Nanobody variants against an Anaerofustis PTS IIB subunit

The target is the lactose/cellobiose-specific IIB subunit of a PTS system from Anaerofustis: MITVLVVCGSGVATSTLASEKLKSLCKDENIEIDTYQCKTSDAKARKKMIDPDIIVTTTNMNEEFDIPVINGKALISEVGIKEFKLEFFEAMVKLLGSKSSSVQNG

The starting binder is a 124-residue nanobody (VHH): AVQLQASGGGFVQPGGSLRLSCAASGFTFSTATMGWFRQAPGKEREFVSYILGISGVTYYADSVKGRFTISRDNSKNTVYLQMNSLRAEDTATYYCAKGATGRSGIGVEYYIYWGQGTQVTVSS

Computed backbone of the complex, before any changes:
Amino acid sequence: MITVLVVCGSGVATSTLASEKLKSLCKDENIEIDTYQCKTSDAKARKKMIDPDIIVTTTNMNEEFDIPVINGKALISEVGIKEFKLEFFEAMVKLLGSKSSSVQNG
Amino acid sequence: AVQLQASGGGFVQPGGSLRLSCAASGFTFSTATMGWFRQAPGKEREFVSYILGISGVTYYADSVKGRFTISRDNSKNTVYLQMNSLRAEDTATYYCAKGATGRSGIGVEYYIYWGQGTQVTVSS
């Protein structure tokens, strides 16, 4: 199971909308995810507590993390959603590969 | 009934190319994750590549990355595997497979329907 930390600037409604859209996009691709939400100011602390596989933001974030960070403003605006899907799912397939690469049964 | 018909295999020299096709029926193709696996005699079936249904995003085993390309044509309910720069170790029966609803991955356990396979032999 892939865990996603959704980072928003403010507003609980915006972070909930982004998280729900992300789950819907993943469901459409047959990918199950867990999501957690936080404000930008809490991202470093929440990343440490949750240990997510990937971060999706709806705001500008200049912090460096040792996991992928993807700009998800399109989840709210709908502008550039196709480009977001490509970037996000390219990261997701790599994460799925690394989590299950130890098992090959025929 | 679900059917997956793989074709396009054959004999080819090292460095050559082949294009495999897998015609699908009996399920909603456009949203399904589709994959290619291969099995050499006496070995376990091994992951080659998959393609997501909606985004079309692809993933490859390290052994074929840069040489093989998976693609799909939803209008023809067909998934393809373009194999370039073929090597002797690519010799195998190649199987296409349909991923399970709600699960995507590289393990055989993520795939619920399998084709009959097509033979690829790379030999000088």

Numbering runs sequentially along each chain and follows no antibody scheme. At the start, the binder's CDR2 lies against a mostly helical target surface that includes D28, E29, L86, F89, E90 and V93. Its CDR3 hydrogen bonds to target E29 and the loop residue N30, and rests against target S100.

All structures and outcomes here are computed predictions, untested by experiment. Each design makes one or more swaps in the incumbent, the best binder so far, and is compared with it.

Q: True or false: compared with the starting binder, S104Q+G107T changes predicted binding very little.

A: False; predicted binding deteriorates. Binder S104, in CDR3, hydrogen bonds to the backbone of target E29 and N30, while binder G107 has no lasting contact. The variant cannot be placed reliably on the target. Glutamine may be too long for serine's spot, but the swaps are not separated here.

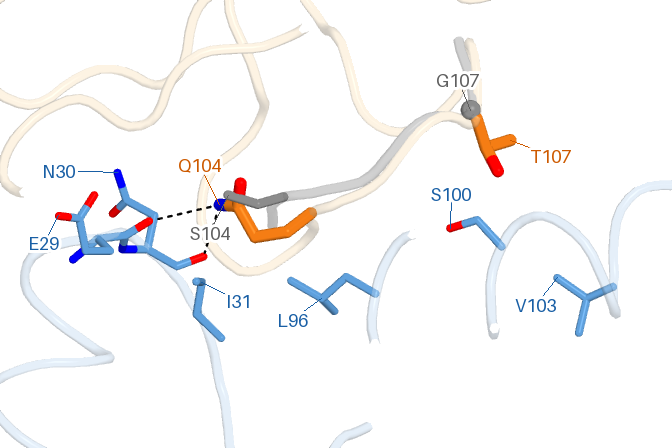
S104Q+G107T near target E29, N30, I31, L96 and S100, with old side chains in gray, new ones in orange and target residues in blue. Dashes in these pictures mark polar contacts in a single prediction; the description keeps to bonds found in a majority of the models.

Q: Is predicted binding increased, decreased or unchanged by S104A?

A: Decreased. Alanine lacks the hydroxyl that serine offers to the backbone of target E29 and N30, and again no dependable pose emerges. A lone methyl group probably gives too little packing in exchange. The starting binder remains the incumbent.

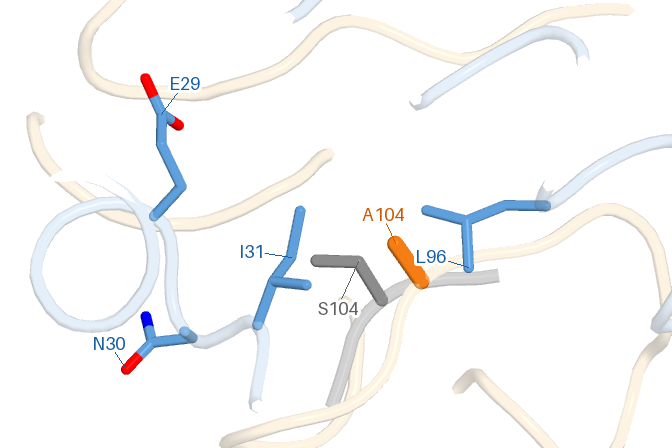
S104A beside target E29, N30, I31 and L96.

Q: Could S104V cost the binder some of its grip on the target?

A: No, the predicted grip tightens. Valine gives up serine's hydrogen bonds and nestles against target N30, I31 and L96. Its branched, nonpolar side chain seems to repay the loss in this setting, even though binder G53 also drops its backbone bond to target E29. S104V is carried forward.

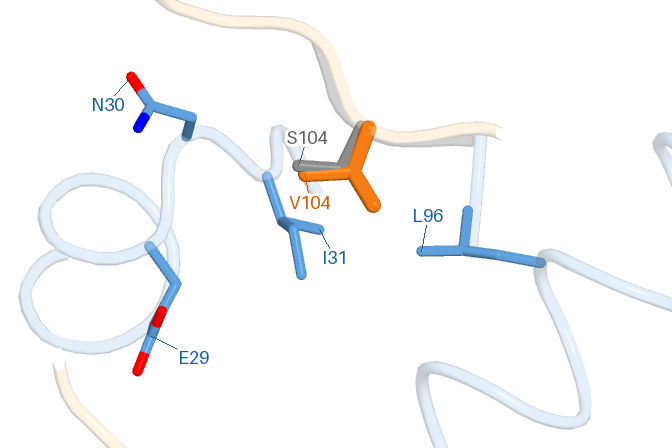
S104V with target E29, N30, I31 and L96.

Q: How would G53P+G107T change the interaction with the target?

A: It is predicted to strengthen it greatly. In CDR2, binder G53 only grazes target E29, whereas proline presses against it. Binder T31 and T33, in CDR1, also gain hydrogen bonds to target N30. Proline restricts the backbone and may steady the loop. Binder position 107 has no stable contact before or after, but an indirect contribution cannot be excluded. Both swaps join the incumbent.

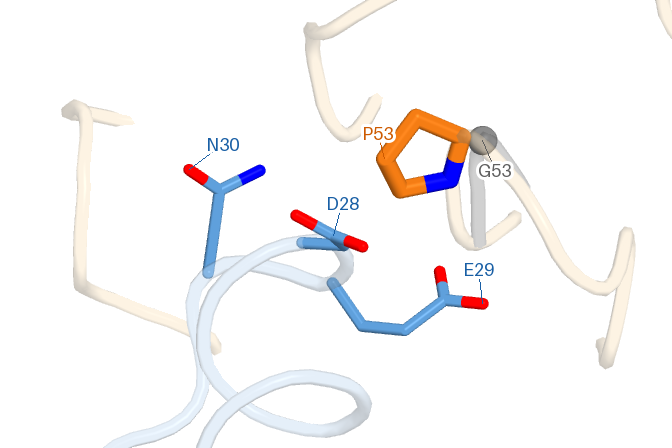
G53P next to target D28, E29 and N30.

Q: True or false: compared with the incumbent, Y50V changes binding very little.

A: False; modelled binding deteriorates sharply. Binder Y50, in CDR2, leans on target V93, which the shorter valine hardly reaches. Binder V57 also loses contact with V93, and binder T33 loses its bond to target N30. New contacts, including binder Y59 with target K94, do not make up the difference, suggesting that the large ring supports the packing around it.

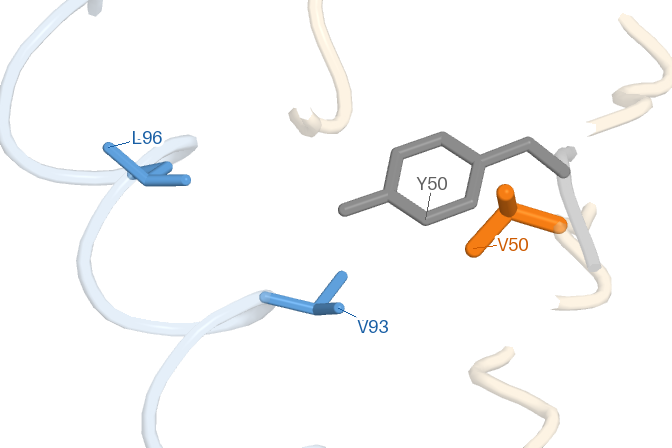
Y50V opposite target V93 and L96.

Q: Does Y50D+L52Y leave binding increased, decreased or unchanged?

A: Decreased, by a large predicted margin. In the incumbent, these CDR2 residues together cover target E29, F89 and V93; the variant has no trustworthy pose. Aspartate would bring a charge to a nonpolar patch, and tyrosine might crowd leucine's space, so either could be responsible.

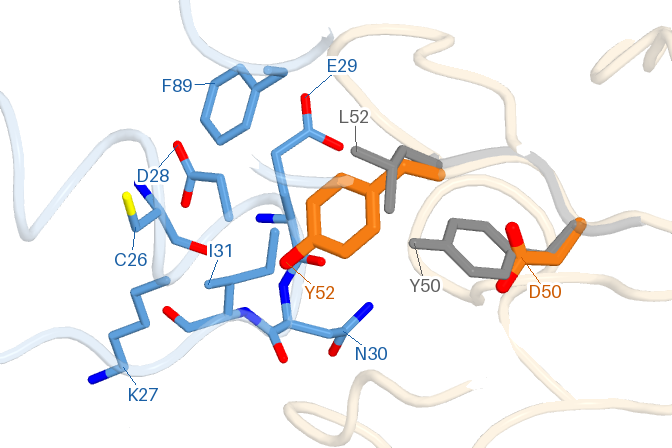
Y50D+L52Y laid onto the earlier design's pose, near target D28, E29, N30, I31 and F89.

Q: Could Y110E loosen the binder's hold?

A: No, the computed hold tightens. Neither tyrosine nor glutamate at this CDR3 position makes steady contact with the target, so the contacts do not explain the gain. Y110E becomes part of the incumbent.

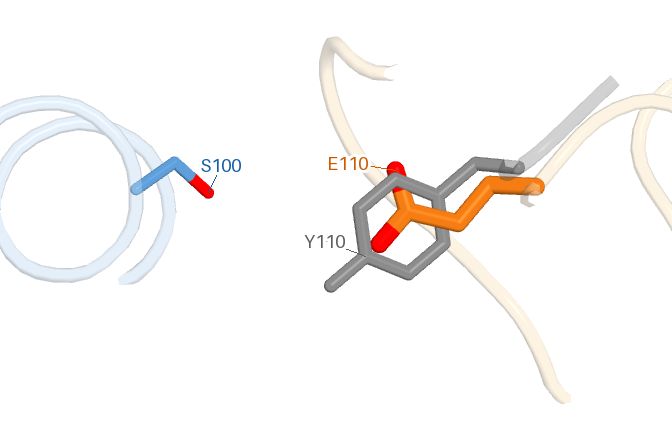
Y110E shown with target S100.

Q: What would T31N+I54G do to the interaction?

A: It is expected to weaken it greatly. Binder position 31 keeps its backbone bond to target N30. Binder position 54 keeps its own to target E29 but loses isoleucine's packing against D28 and E29, while binder S55 gains contact with target F89. Lost packing and glycine's flexibility are plausible causes, though T31N may share the blame.

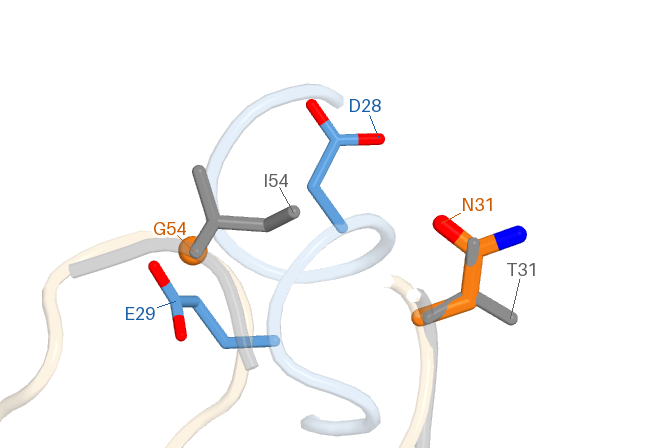
T31N+I54G with target D28 and E29.

Q: True or false: S55L+T101V makes little difference to the incumbent's binding.

A: False; predicted binding falls steeply. Leucine at binder position 55 keeps the backbone bond to target E29 but trades serine's side-chain bond for packing against target E29, K85 and F89. Binder position 101 only brushes target N30 either way. Bonds to N30 from binder T31 and R103 disappear, and one from binder A100 appears. Added nonpolar contact seems a poor substitute for the original polar network, although neither swap is tested alone.

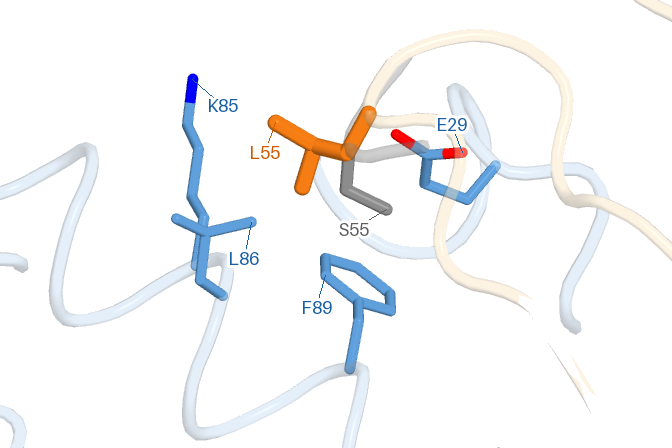
S55L among target E29, K85, L86 and F89.

Q: Should binding after I106P be classed as increased, decreased or unchanged?

A: Essentially unchanged in the prediction. Proline rests against target S100 as isoleucine does, so this CDR3 contact appears to accept either shape. The incumbent keeps I106.

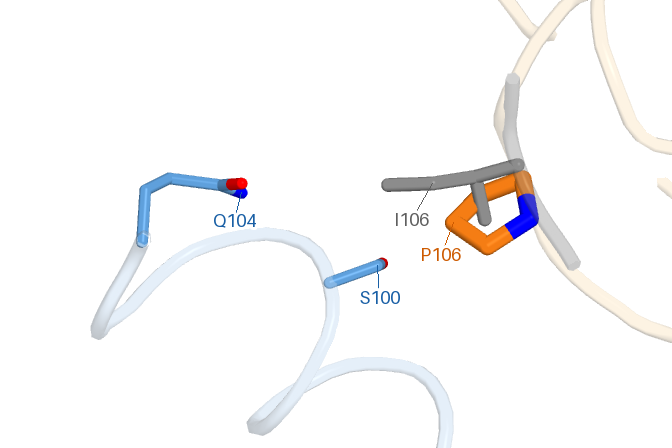
I106P beside target S100 and Q104.

Q: Could I54N cost the binder some grip?

A: No, the predicted grip stays about as before. Asparagine loses the packing against target D28 and E29, retains the backbone bond to E29 and adds a hydrogen bond to target K85. The new polar contact may offset what is lost. With no clear gain, the incumbent keeps I54.

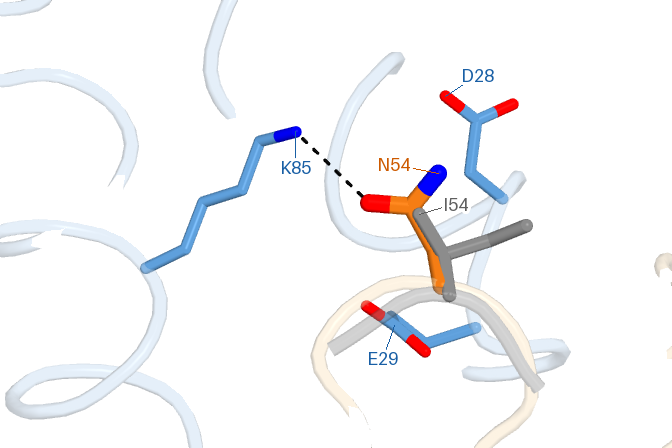
I54N with target D28, E29 and K85.

Q: How would R103K change the interaction?

A: It likely wouldn't, according to the prediction. Both residues form a backbone-to-backbone hydrogen bond with target N30, which helps explain why exchanging one long, positive side chain for another matters little. The incumbent stands.

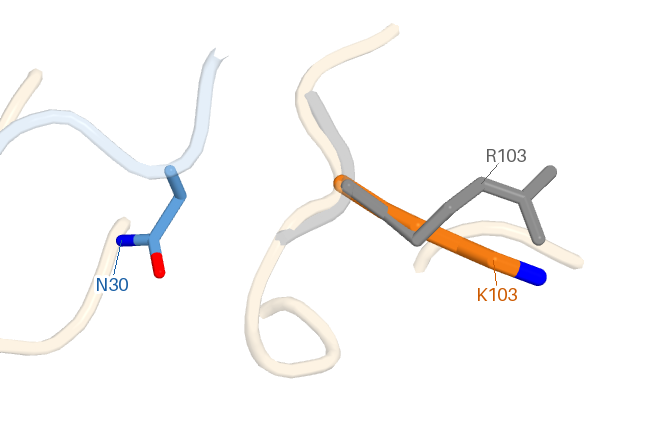
R103K next to target N30.

Q: True or false: S55N+A100T leaves binding close to the incumbent's.

A: False; computed binding is far poorer. The nanobody adopts a different pose, in which binder position 55 leaves target E29 and hydrogen bonds to the backbone of target I50 and D51. Binder position 100 loses its faint contact with target N30. The larger side chains may not fit the original arrangement, but which swap drives the move is unresolved.

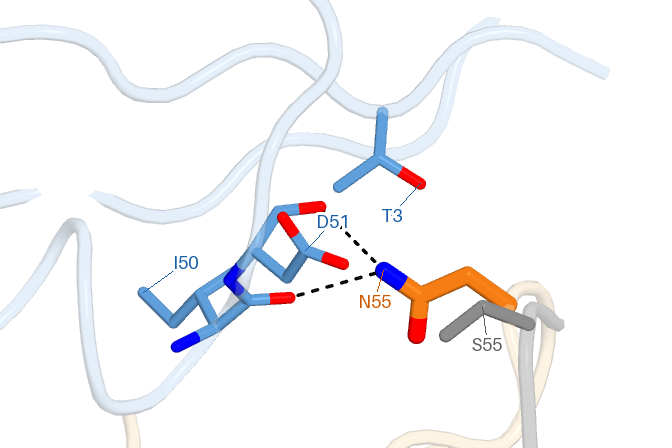
S55N near target T3, I50 and D51, with the old binder laid onto the new pose.

Q: Is binding increased, decreased or unchanged by T31I?

A: Greatly decreased, as modelled. Binder T31 makes a backbone hydrogen bond to target N30; isoleucine finds no lasting contact, and the pose shifts. Asparagine keeps that bond in the earlier T31N+I54G design, so a bulkier nonpolar side chain may be what unsettles this part of CDR1.

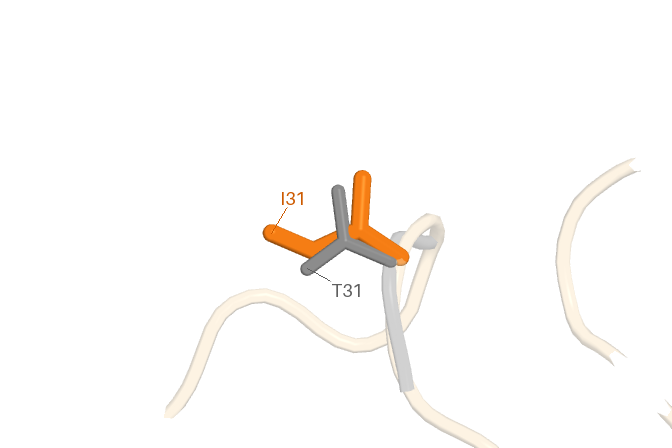
T31I, with the old binder laid onto the new pose and no target residue close enough to draw.

Q: Could V104S cost the binder some of its hold?

A: No, the predicted hold is much the same. Packing against target N30, I31 and L96 gives way to hydrogen bonds with the backbone of target E29 and N30. Binder L52 also gains contact with target I31, and binder Y59 with target K94. Valine's earlier advantage thus seems to depend on the rest of the binder, which has since changed. The incumbent retains V104.

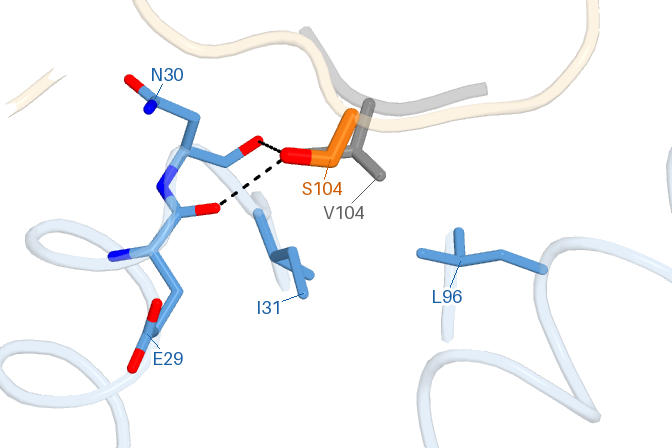
V104S beside target E29, N30, I31 and L96.

Q: How would T33I+I54L alter the interaction?

A: It is predicted to weaken it severely. Isoleucine at binder position 33 touches target N30 but cannot supply threonine's hydrogen bond. Leucine at binder position 54 still meets target D28 and bonds to E29 through the backbone, but no longer packs against E29. Binder T31 and V104 also lose their contacts with N30 as others rearrange. Disruption around N30 is a plausible cause, without singling out either swap.

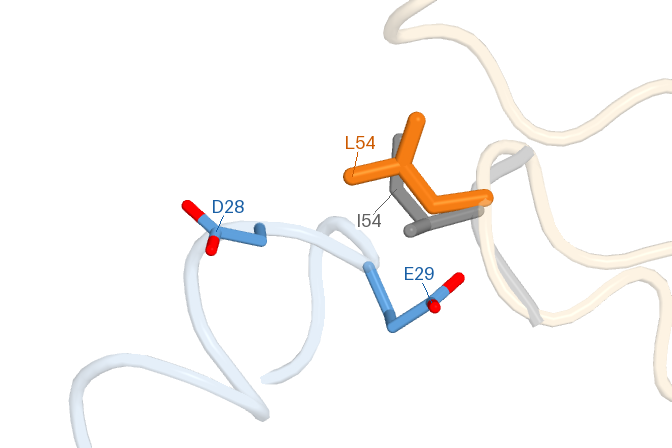
I54L alongside target D28 and E29.

Q: True or false: compared with the incumbent, T33F+Y50P changes binding very little.

A: False; predicted binding deteriorates drastically. The swaps remove both the hydroxyl that bonds to target N30 and the ring that covers target V93, and no reliable pose is found. Phenylalanine may be too bulky, and proline may distort the binder strand at the start of CDR2.

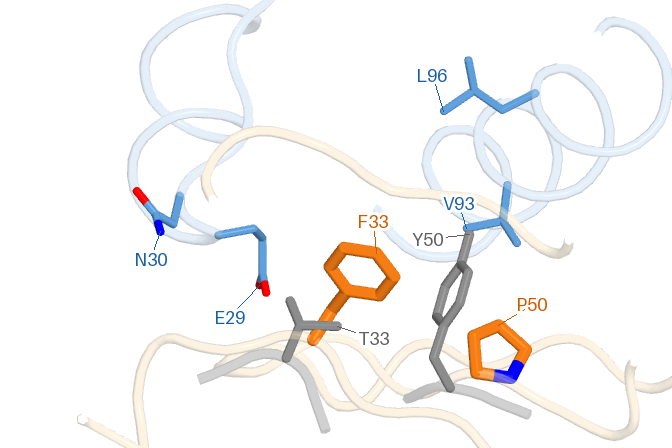
T33F+Y50P with target E29, N30, V93 and L96.

Q: Does I54G+V57A leave binding increased, decreased or unchanged?

A: Decreased, and heavily so in the prediction. Glycine again keeps the backbone bond to target E29 while shedding the packing against D28 and E29. Binder V57 spans target L86, F89, E90 and V93, whereas alanine reaches only F89 and E90. Binder S55 picks up contact with F89, apparently too little to compensate. Both designs containing I54G fare badly, but each carries a second swap.

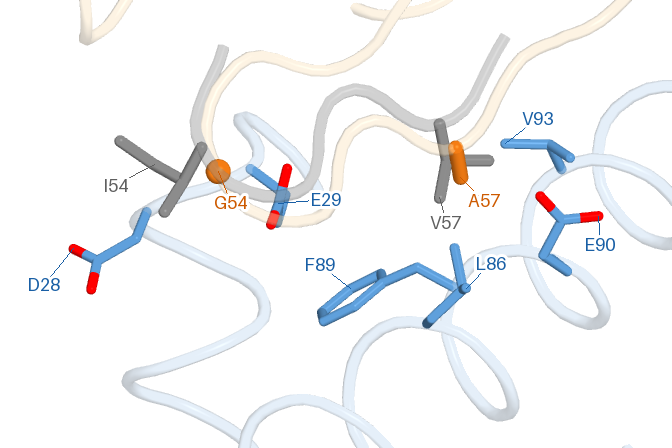
I54G+V57A near target D28, E29, L86, F89, E90 and V93.

The best design overall carries G53P+S104V+G107T+Y110E and is predicted to bind far better than the start, with a confidently modelled interface: AVQLQASGGGFVQPGGSLRLSCAASGFTFSTATMGWFRQAPGKEREFVSYILPISGVTYYADSVKGRFTISRDNSKNTVYLQMNSLRAEDTATYYCAKGATGRVGITVEEYIYWGQGTQVTVSS

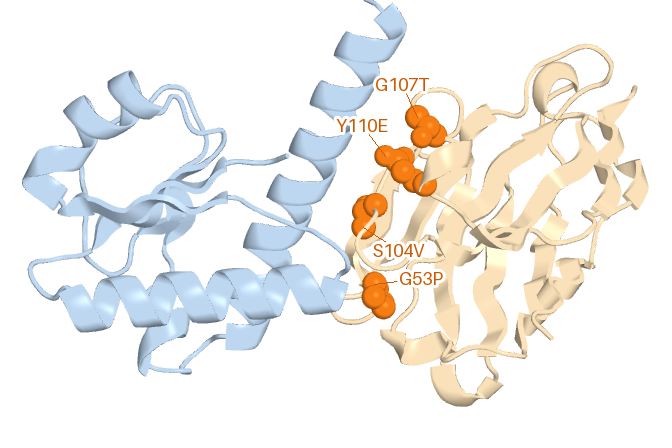
The whole final complex, with the target in pale blue, the binder in pale orange and side chains that differ from the start as orange spheres.

Q: What does this target want from a binder?

A: The predictions favor hydrogen bonds around target E29 and N30, alongside nonpolar packing on the helix bearing target F89 and V93. Small hydroxyl-bearing residues suit the polar part: binder T31 and T33 at N30, and binder S55 at E29, supported by backbone bonds involving binder I54, G102 and R103. The helix is covered by aromatic and branched side chains at binder Y50, L52, V57 and Y59. Binder P53 is favored together with T107, and E110 helps for reasons the contacts do not reveal.

There is latitude where a contact is preserved or replaced. In the final setting, binder position 104 accepts valine or serine, 54 isoleucine or asparagine, 103 arginine or lysine, and 106 isoleucine or proline.

The predictions argue most directly against shrinking binder Y50 to valine, placing isoleucine at binder position 31, and, in the starting binder, alanine at 104. Paired swaps also suggest avoiding larger side chains at binder positions 33 and 55, charge or proline at 50, and trimming 54 and 57 until their packing is lost.